Scientist: The target is a RelE/ParE family toxin from a type II toxin-antitoxin system in Hyphomicrobiales, and the binder is a 92-residue minibinder.

Target: MKHRLTPKADTDIAGILRSTRKMFGPQQVLAYAKIISDGIDMVASDPNRVNCRVQDDVGAGVKSFHLEHVSARKGSASHQLFFVLKPDEDGQEEVVILSVLHDRMTPRRRLARVLRDEEVELPTASDPRR

Starting binder: SEDEEEMFVEMSAWQLSYMLKLIRDNPESRKENIKSLLENMKEVAEEAKNIKDPEVRQEAKDMLRDIREEYLKEFGGEGIEDLEEIKELIDQ

Here is the predicted structure of the unmutated complex.
């Protein structure tokens, strides 16, 4: 299945790799970049795999994939991919990587703008304060 | 800018979470790593007051609360005075 990254997701990845360099040095930049790339490929190859979790409280049809599952080693990564499936111009499904977020970020807050830009319906039955 | 404020919170969250991991993984250096974590949490809490976007500011506070709660659950009352100061800074 083909995929694309939103501008938000591109910005997120650049920031993550700058942080990797600062925290762990330049050699770890390549390693973490590969983890992110492999995670995106895993989502694109099977967006319904068991490690792709439903996140409908964030937005209609939103799913997540924790990058620790690239190596199958718990704690090997601290970020998740957030994505949706959307039809492209030819009616074929494509994976849209919305964002890449650290585990401690609040997806509803971080994704609201990109979900609007991608015309994903936000949850109307759930209030962030509920 | 809004992008810079979001980046600050994201980088801070990762850095503080990594410091918490260092405490778990290095029992011999625990006291030093605890001091580092708690000092950095206070610095992040002070800087979060300067965040202009109220949603980004709230995200920073929530992140700090989560780390504080996780710390308390795992390491008990070591550094309790610092933890109370952090709580006060967050609640402002």
């Amino acid at each position: 299945m083909k995929h694309r990254l939103t501008p938000k997701a591109d910005t997120d990845i650049a920031g993550i790799l700058r942080s990797t360099r600062k925290m762990f040095g330049p050699q770890q930049v390549l390693a973490y970049a590969k983890i992110i790339s492999d995670g995106i490929d895993m989502v694109a190859s099977d967006p319904n795999r068991v490690n792709c979790r439903v996140q409908d409280d964030v937005g209609a049809g939103v799913k997540s994939f924790h990058l620790e599952h690239v190596s199958a080693r718990k704690g090997s990564a601290s970020h998740q991919l957030f994505f949706v499936l959307k039809p492209d111009e030819d009616g074929q499904e494509e994976v849209v990587i919305l964002s890449v977020l650290h585990d401690r970020m609040t997806p509803r807050r971080r994704l609201a703008r990109v979900l609007r830009d991608e015309e994903v319906e936000l949850p109307t039955a759930s209030d962030p304060r509920r | 800018s809004e992008d810079e404020e979001e980046m600050f919170v994201e980088m801070s969250a990762w850095q503080l979470s990594y410091m918490l991991k260092l405490i778990r993984d290095n029992p011999e250096s625990r006291k030093e790593n605890i001091k580092s974590l708690l000092e950095n949490m206070k610095e992040v809490a002070e800087e979060a007051k300067n965040i202009k976007d109220p949603e980004v500011r709230q995200e920073a506070k929530d992140m700090l609360r989560d780390i504080r709660e996780e710390y308390l659950k795992e390491f008990g009352g070591e550094g309790i005075e610092d933890l109370e100061e952090i709580k006060e800074l967050i609640d402002q």

Where do they meet?

Colleague: The target's site includes a helix bearing I16, S19, T20, M23 and F24, strand residues H79 and H102, a loop with R104, M105 and T106, and helical R109, R110 and R113. Binder helices 1 and 3 face it. All structures and binding outcomes here are computed, with none measured experimentally.

Scientist: The first step is V9L/Q15K/E70N. Binder V9 rests against target M105, Q15 grazes M23, and E70 forms a salt bridge with R104. What happens?

Colleague: Predicted binding is much weaker, and no reliable pose emerges. Losing the charge opposite R104 may contribute. The starting design remains the parent, the version we build on.

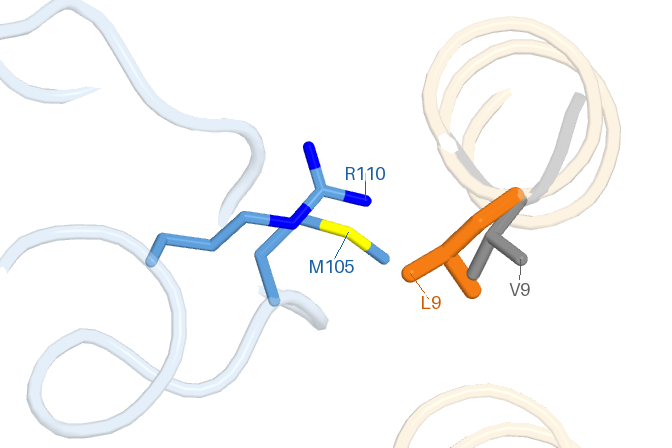
V9L near target M105 and R110, overlaid on the parent's pose, with the old side chain gray, the new orange and target residues blue. Throughout, dashed lines are the polar contacts of just the one model drawn; the text follows the consensus of the predictions, so the two can differ.

Scientist: And W14Y/E55D? Binder W14 nestles among target I16, S19, T20, M23, F24, Y32, H79 and H102, while E55 brushes R109.

Colleague: Predicted affinity rises, and both changes are kept. Y14 gives up I16 and Y32 but hydrogen-bonds to T20, so an aromatic ring with a hydroxyl probably suits this partly polar pocket. D55 still only brushes R109.

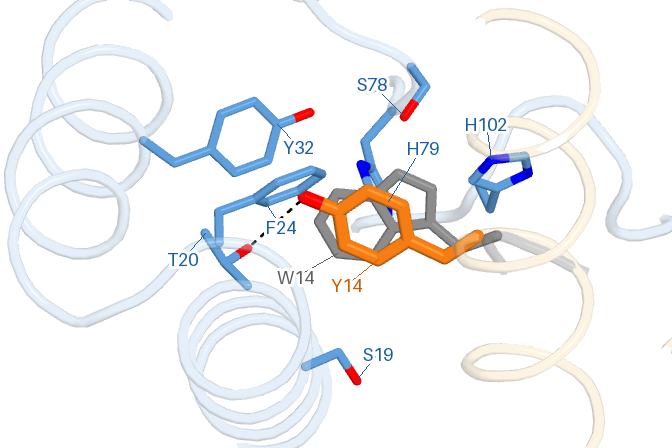
W14Y among target S19, T20, F24, Y32, H79 and H102.

Scientist: What about E10D/Q58N/E59F? Binder E10 hydrogen-bonds to target H79 and H102, and Q58 touches R109. E59 lies against M105, bonds to T106's backbone and pairs with R110.

Colleague: The modelled interaction gets far weaker. D10 pairs with R110 but sits near the like-charged target D12, and N58 loses contact. F59 leans on R109 and R110 but cannot replace glutamate's polar bonds, a likely cost.

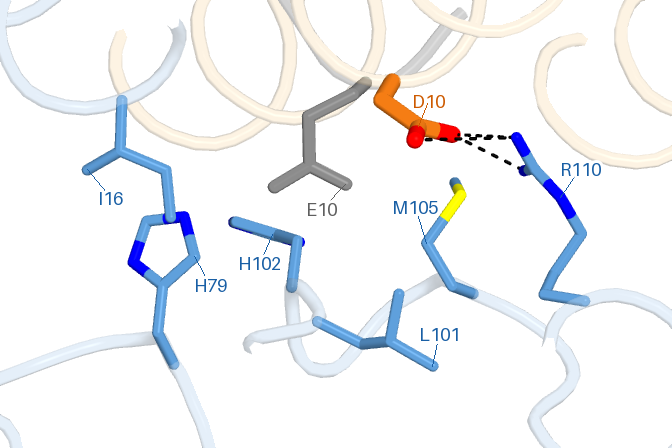
E10D near target H79, H102, M105 and R110.

Scientist: Take E10K/Y18F/D55W/D62S. Binder E10 has those histidine bonds, Y18 covers target M23 and F24, and D55 and D62 skim R109.

Colleague: This variant is predicted to bind much worse and has no dependable pose. Removing three acids and adding lysine plausibly suits an arginine-rich site poorly.

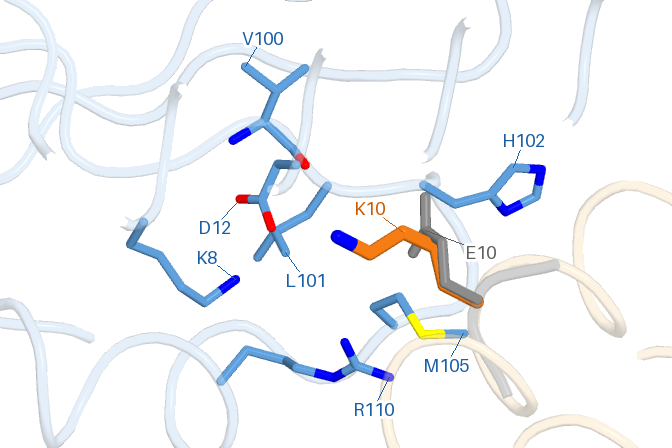
E10K near target D12, H102 and R110, overlaid on the parent's pose.

Scientist: How does E6Y/A13P fare? Binder E6 lies against target R110 with a backbone hydrogen bond, and A13 touches H102.

Colleague: Predicted affinity falls sharply, leaving the pose uncertain. Proline may distort helix 1 right beside Y14, though E6Y could also be responsible.

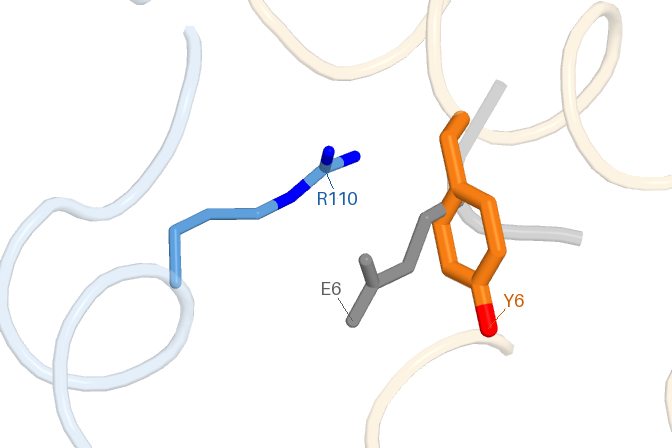
E6Y beside target R110, overlaid on the parent's pose.

Scientist: And Y18V/E59T? Binder Y18 covers target M23 and F24, while E59 links M105, T106 and R110.

Colleague: Predicted binding is weaker. V18 keeps both neighbours, but T59 retains only M105. Threonine seems too short, and lacks the charge, to stand in for glutamate.

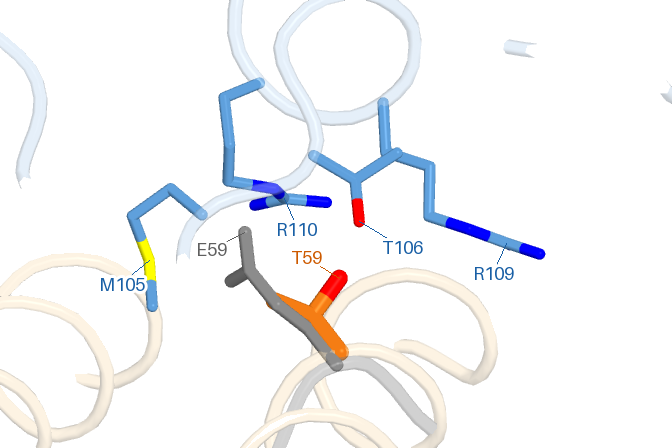
E59T near target M105, T106, R109 and R110.

Scientist: What of D55R/E59K? Binder D55 is at the edge of target R109, and E59 pairs with R110.

Colleague: The modelled interaction gets much weaker, with no trustworthy placement. Both changes put positive charge opposite arginines, so repulsion is a reasonable inference.

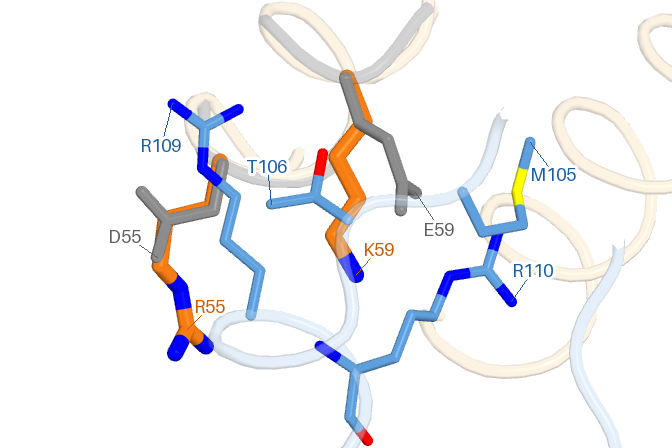
E59K and D55R near target T106, R109 and R110, overlaid on the parent's pose.

Scientist: Consider V9I/E59R/E70F. Binder V9 touches target M105, while E59 and E70 pair with R110 and R104.

Colleague: It is predicted to bind far worse, and its pose is unresolved. Removing both salt-bridging acids probably matters, so this says little about isoleucine.

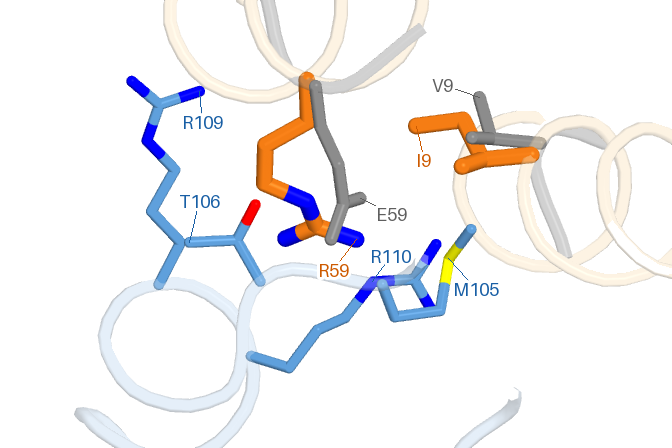
E59R and V9I near target M105, T106 and R110, overlaid on the parent's pose.

Scientist: What about M11E/Y18S/L38F/D66S? Binder M11 grazes target S19 and K22, Y18 covers M23 and F24, L38 has no steady contact, and D66 brushes R104.

Colleague: Predicted binding is stronger, making this the new parent. S66 hydrogen-bonds to R104, which may help, although no change is isolated. E11 and S18 touch the target only lightly and F38 has no steady contact, so a ring at 18 appears dispensable.

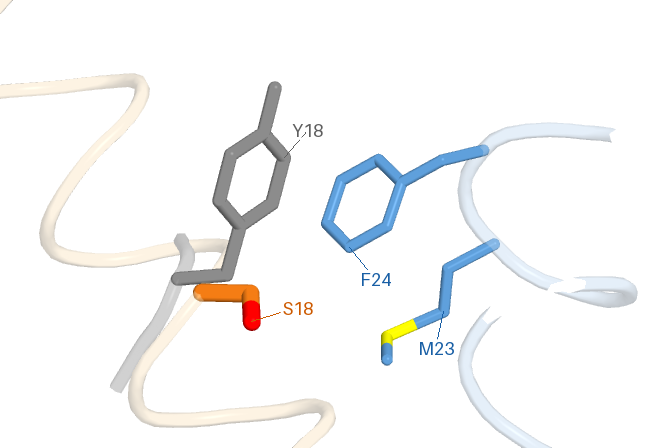
Y18S beside target M23 and F24.

Scientist: And V9W/A13Y/S17W? Binder V9 meets target M105, A13 meets H102, and S17 hydrogen-bonds to R104.

Colleague: Predicted affinity falls steeply. The binder adopts another pose, where W17 lies on R104 while W9 and Y13 lose contact. This face of helix 1 probably lacks room for so much bulk.

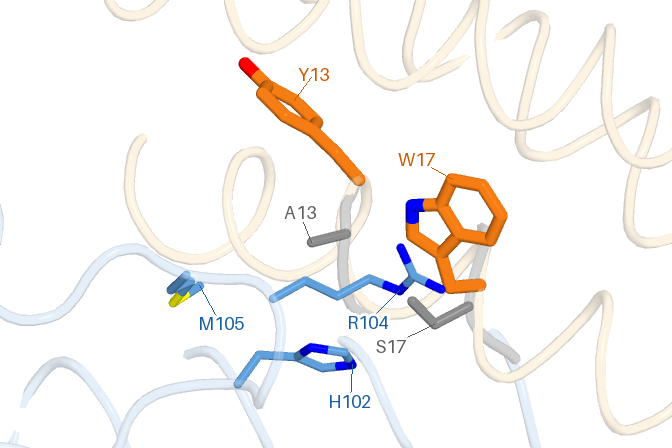
S17W and A13Y near target H102, R104 and M105.

Scientist: How about E6P/E10T/Q15K/E70N? Binder E6 contacts target R110, and E10 now pairs with R110 while sitting near D12. Q15 rests on M23, and E70 pairs with R104.

Colleague: Predicted binding is far weaker. P6 and T10 hydrogen-bond to R110, but K15 and N70 hardly reach their partners. The salt bridges from E10, E70 and binder D3 disappear, which may explain it.

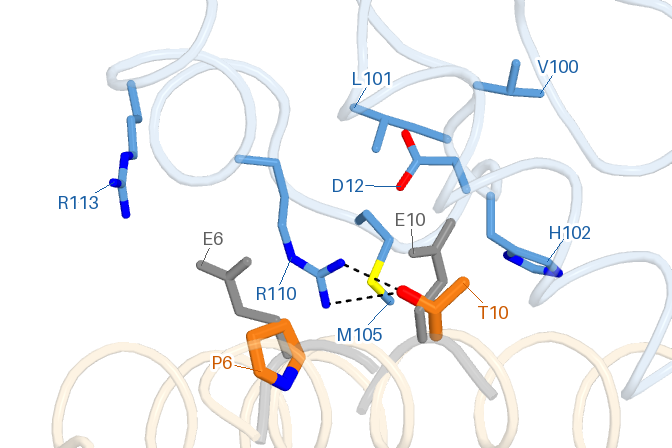
E10T and E6P near target D12, M105, R110 and R113.

Scientist: And E10G/N40R/I67V? Binder E10 touches target M105 and R110 near D12, N40 has no steady contact, and I67 rests on R104.

Colleague: The modelled interaction gets stronger, and all three carry forward. G10 makes only glancing contact, R40 has no steady partner, V67 keeps R104, and binder M63 gains M105. Glycine may relieve crowding or repulsion from D12. Threonine also removed that charge, but alongside other changes, so the cause stays uncertain.

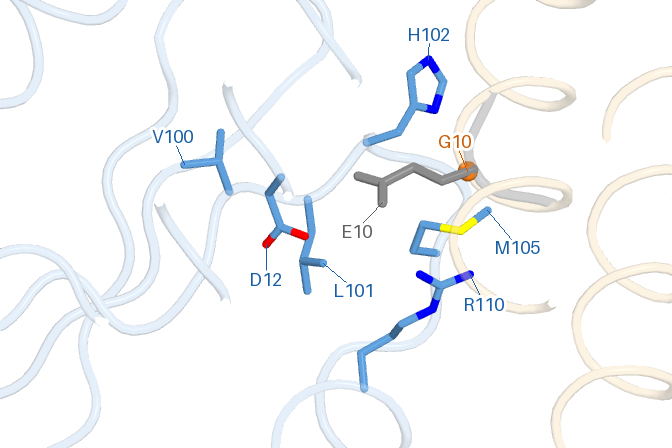
E10G near target D12, H102, M105 and R110.

Scientist: What happens with V9P/L20F/E59Q/E70A? Binder V9 touches target M105, L20 skims R104, and E59 and E70 pair with R110 and R104.

Colleague: Predicted affinity falls a long way, and no convincing pose appears. Either a proline within the helix or the neutralized acids could account for it.

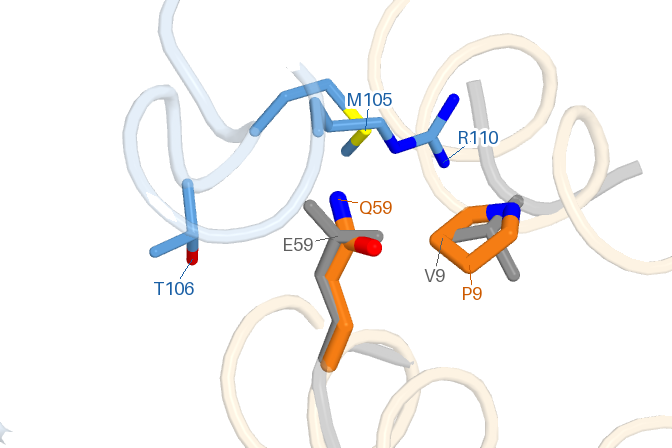
E59Q and V9P near target M105, T106 and R110, overlaid on the parent's pose.

Scientist: And Y14F/S18H/E70L? Binder Y14 fills its pocket and bonds to target T20, S18 now rests on F24, and E70 pairs with R104.

Colleague: It is predicted to bind much worse, without a reliable pose. Phenylalanine lacks the hydroxyl for T20 and leucine the charge for R104, and either may matter.

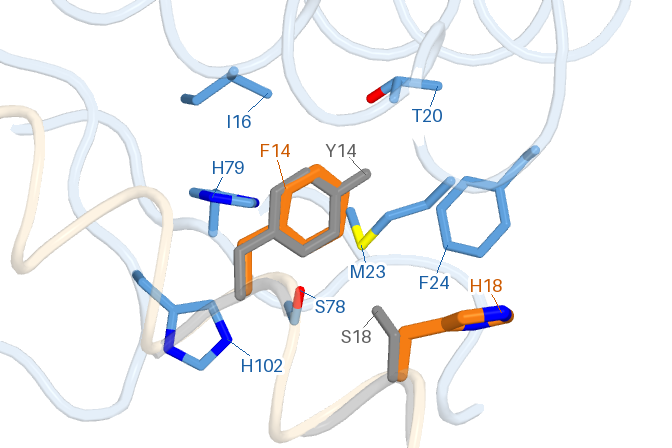
Y14F and S18H near target T20, M23, F24, H79 and H102.

Scientist: What about E11I/Y14L? Binder E11 skims target G15, R18 and S19. Y14 contacts I16, S19, T20, M23, H79 and H102.

Colleague: Predicted binding is much weaker. I11 only grazes S19, and L14 keeps just M23 and H102. Leucine probably underfills the pocket, and it cannot bond to T20.

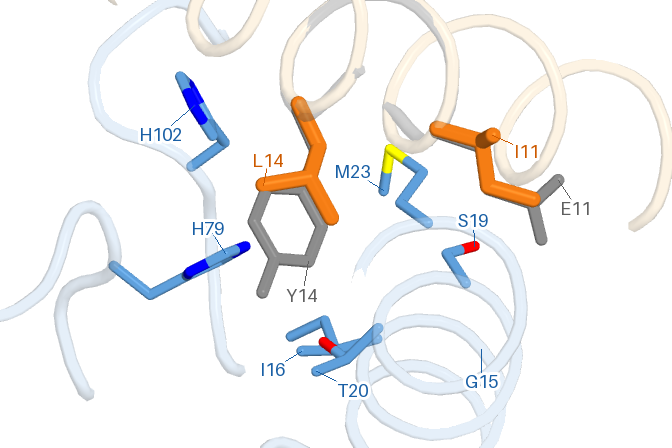
Y14L and E11I near target S19, T20, M23, H79 and H102.

Scientist: And D3N/E70I? Binder D3 pairs with target R113, and E70 with R104.

Colleague: The modelled interaction gets far weaker. Both salt bridges vanish, and binder S17, S66 and V67 also lose their contacts with R104. E70 may hold that arginine in place for them.

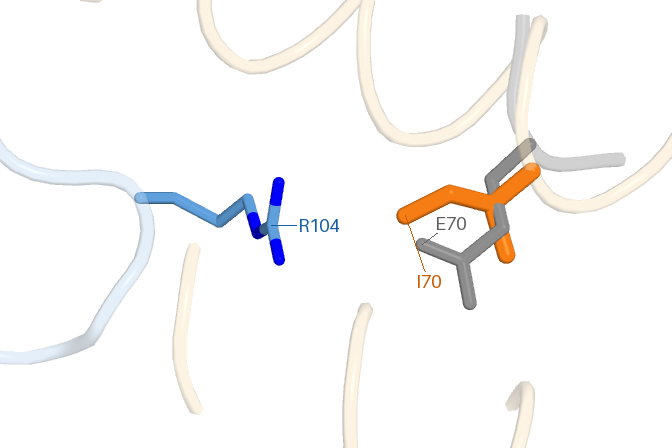
E70I beside target R104.

Scientist: Which design comes out best?

Colleague: The one carrying E10G/M11E/W14Y/Y18S/L38F/N40R/E55D/D66S/I67V. It is predicted to bind far better than the start, with a confidently modelled interface.

Final binder: SEDEEEMFVGESAYQLSSMLKLIRDNPESRKENIKSLFERMKEVAEEAKNIKDPDVRQEAKDMLRSVREEYLKEFGGEGIEDLEEIKELIDQ

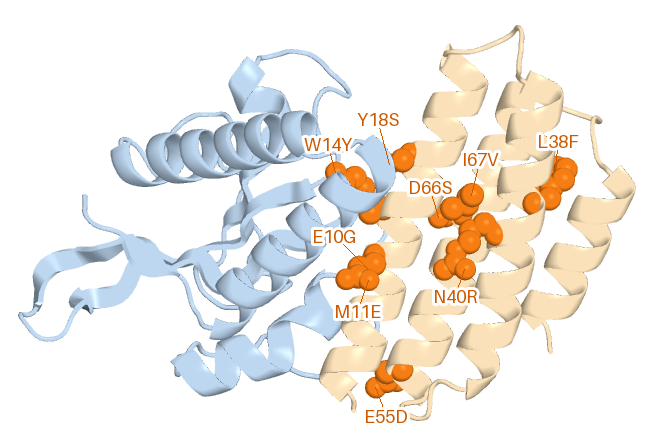
The final complex, with the target pale blue, the binder pale orange and side chains that differ from the start as orange spheres.

Scientist: So what does this target want?

Colleague: The predictions favor tyrosine at binder position 14, filling the pocket by target M23, H79 and H102 and bonding to T20. They favor acids facing the target's arginines: E59 at R110, E70 at R104, E2 and D3 at R113, and E6 and D53 at R109. Compact binder residues at 9, 10 and 13 suit the surface around M105 and H102, while S17, S66, M63 and V67 surround R104.

Since changes always came in groups, individual preferences are inferences. The predictions argue against replacing E59 or E70, placing positive charge opposite the arginines, or putting prolines in helix 1 and large rings together at 9, 13 and 17.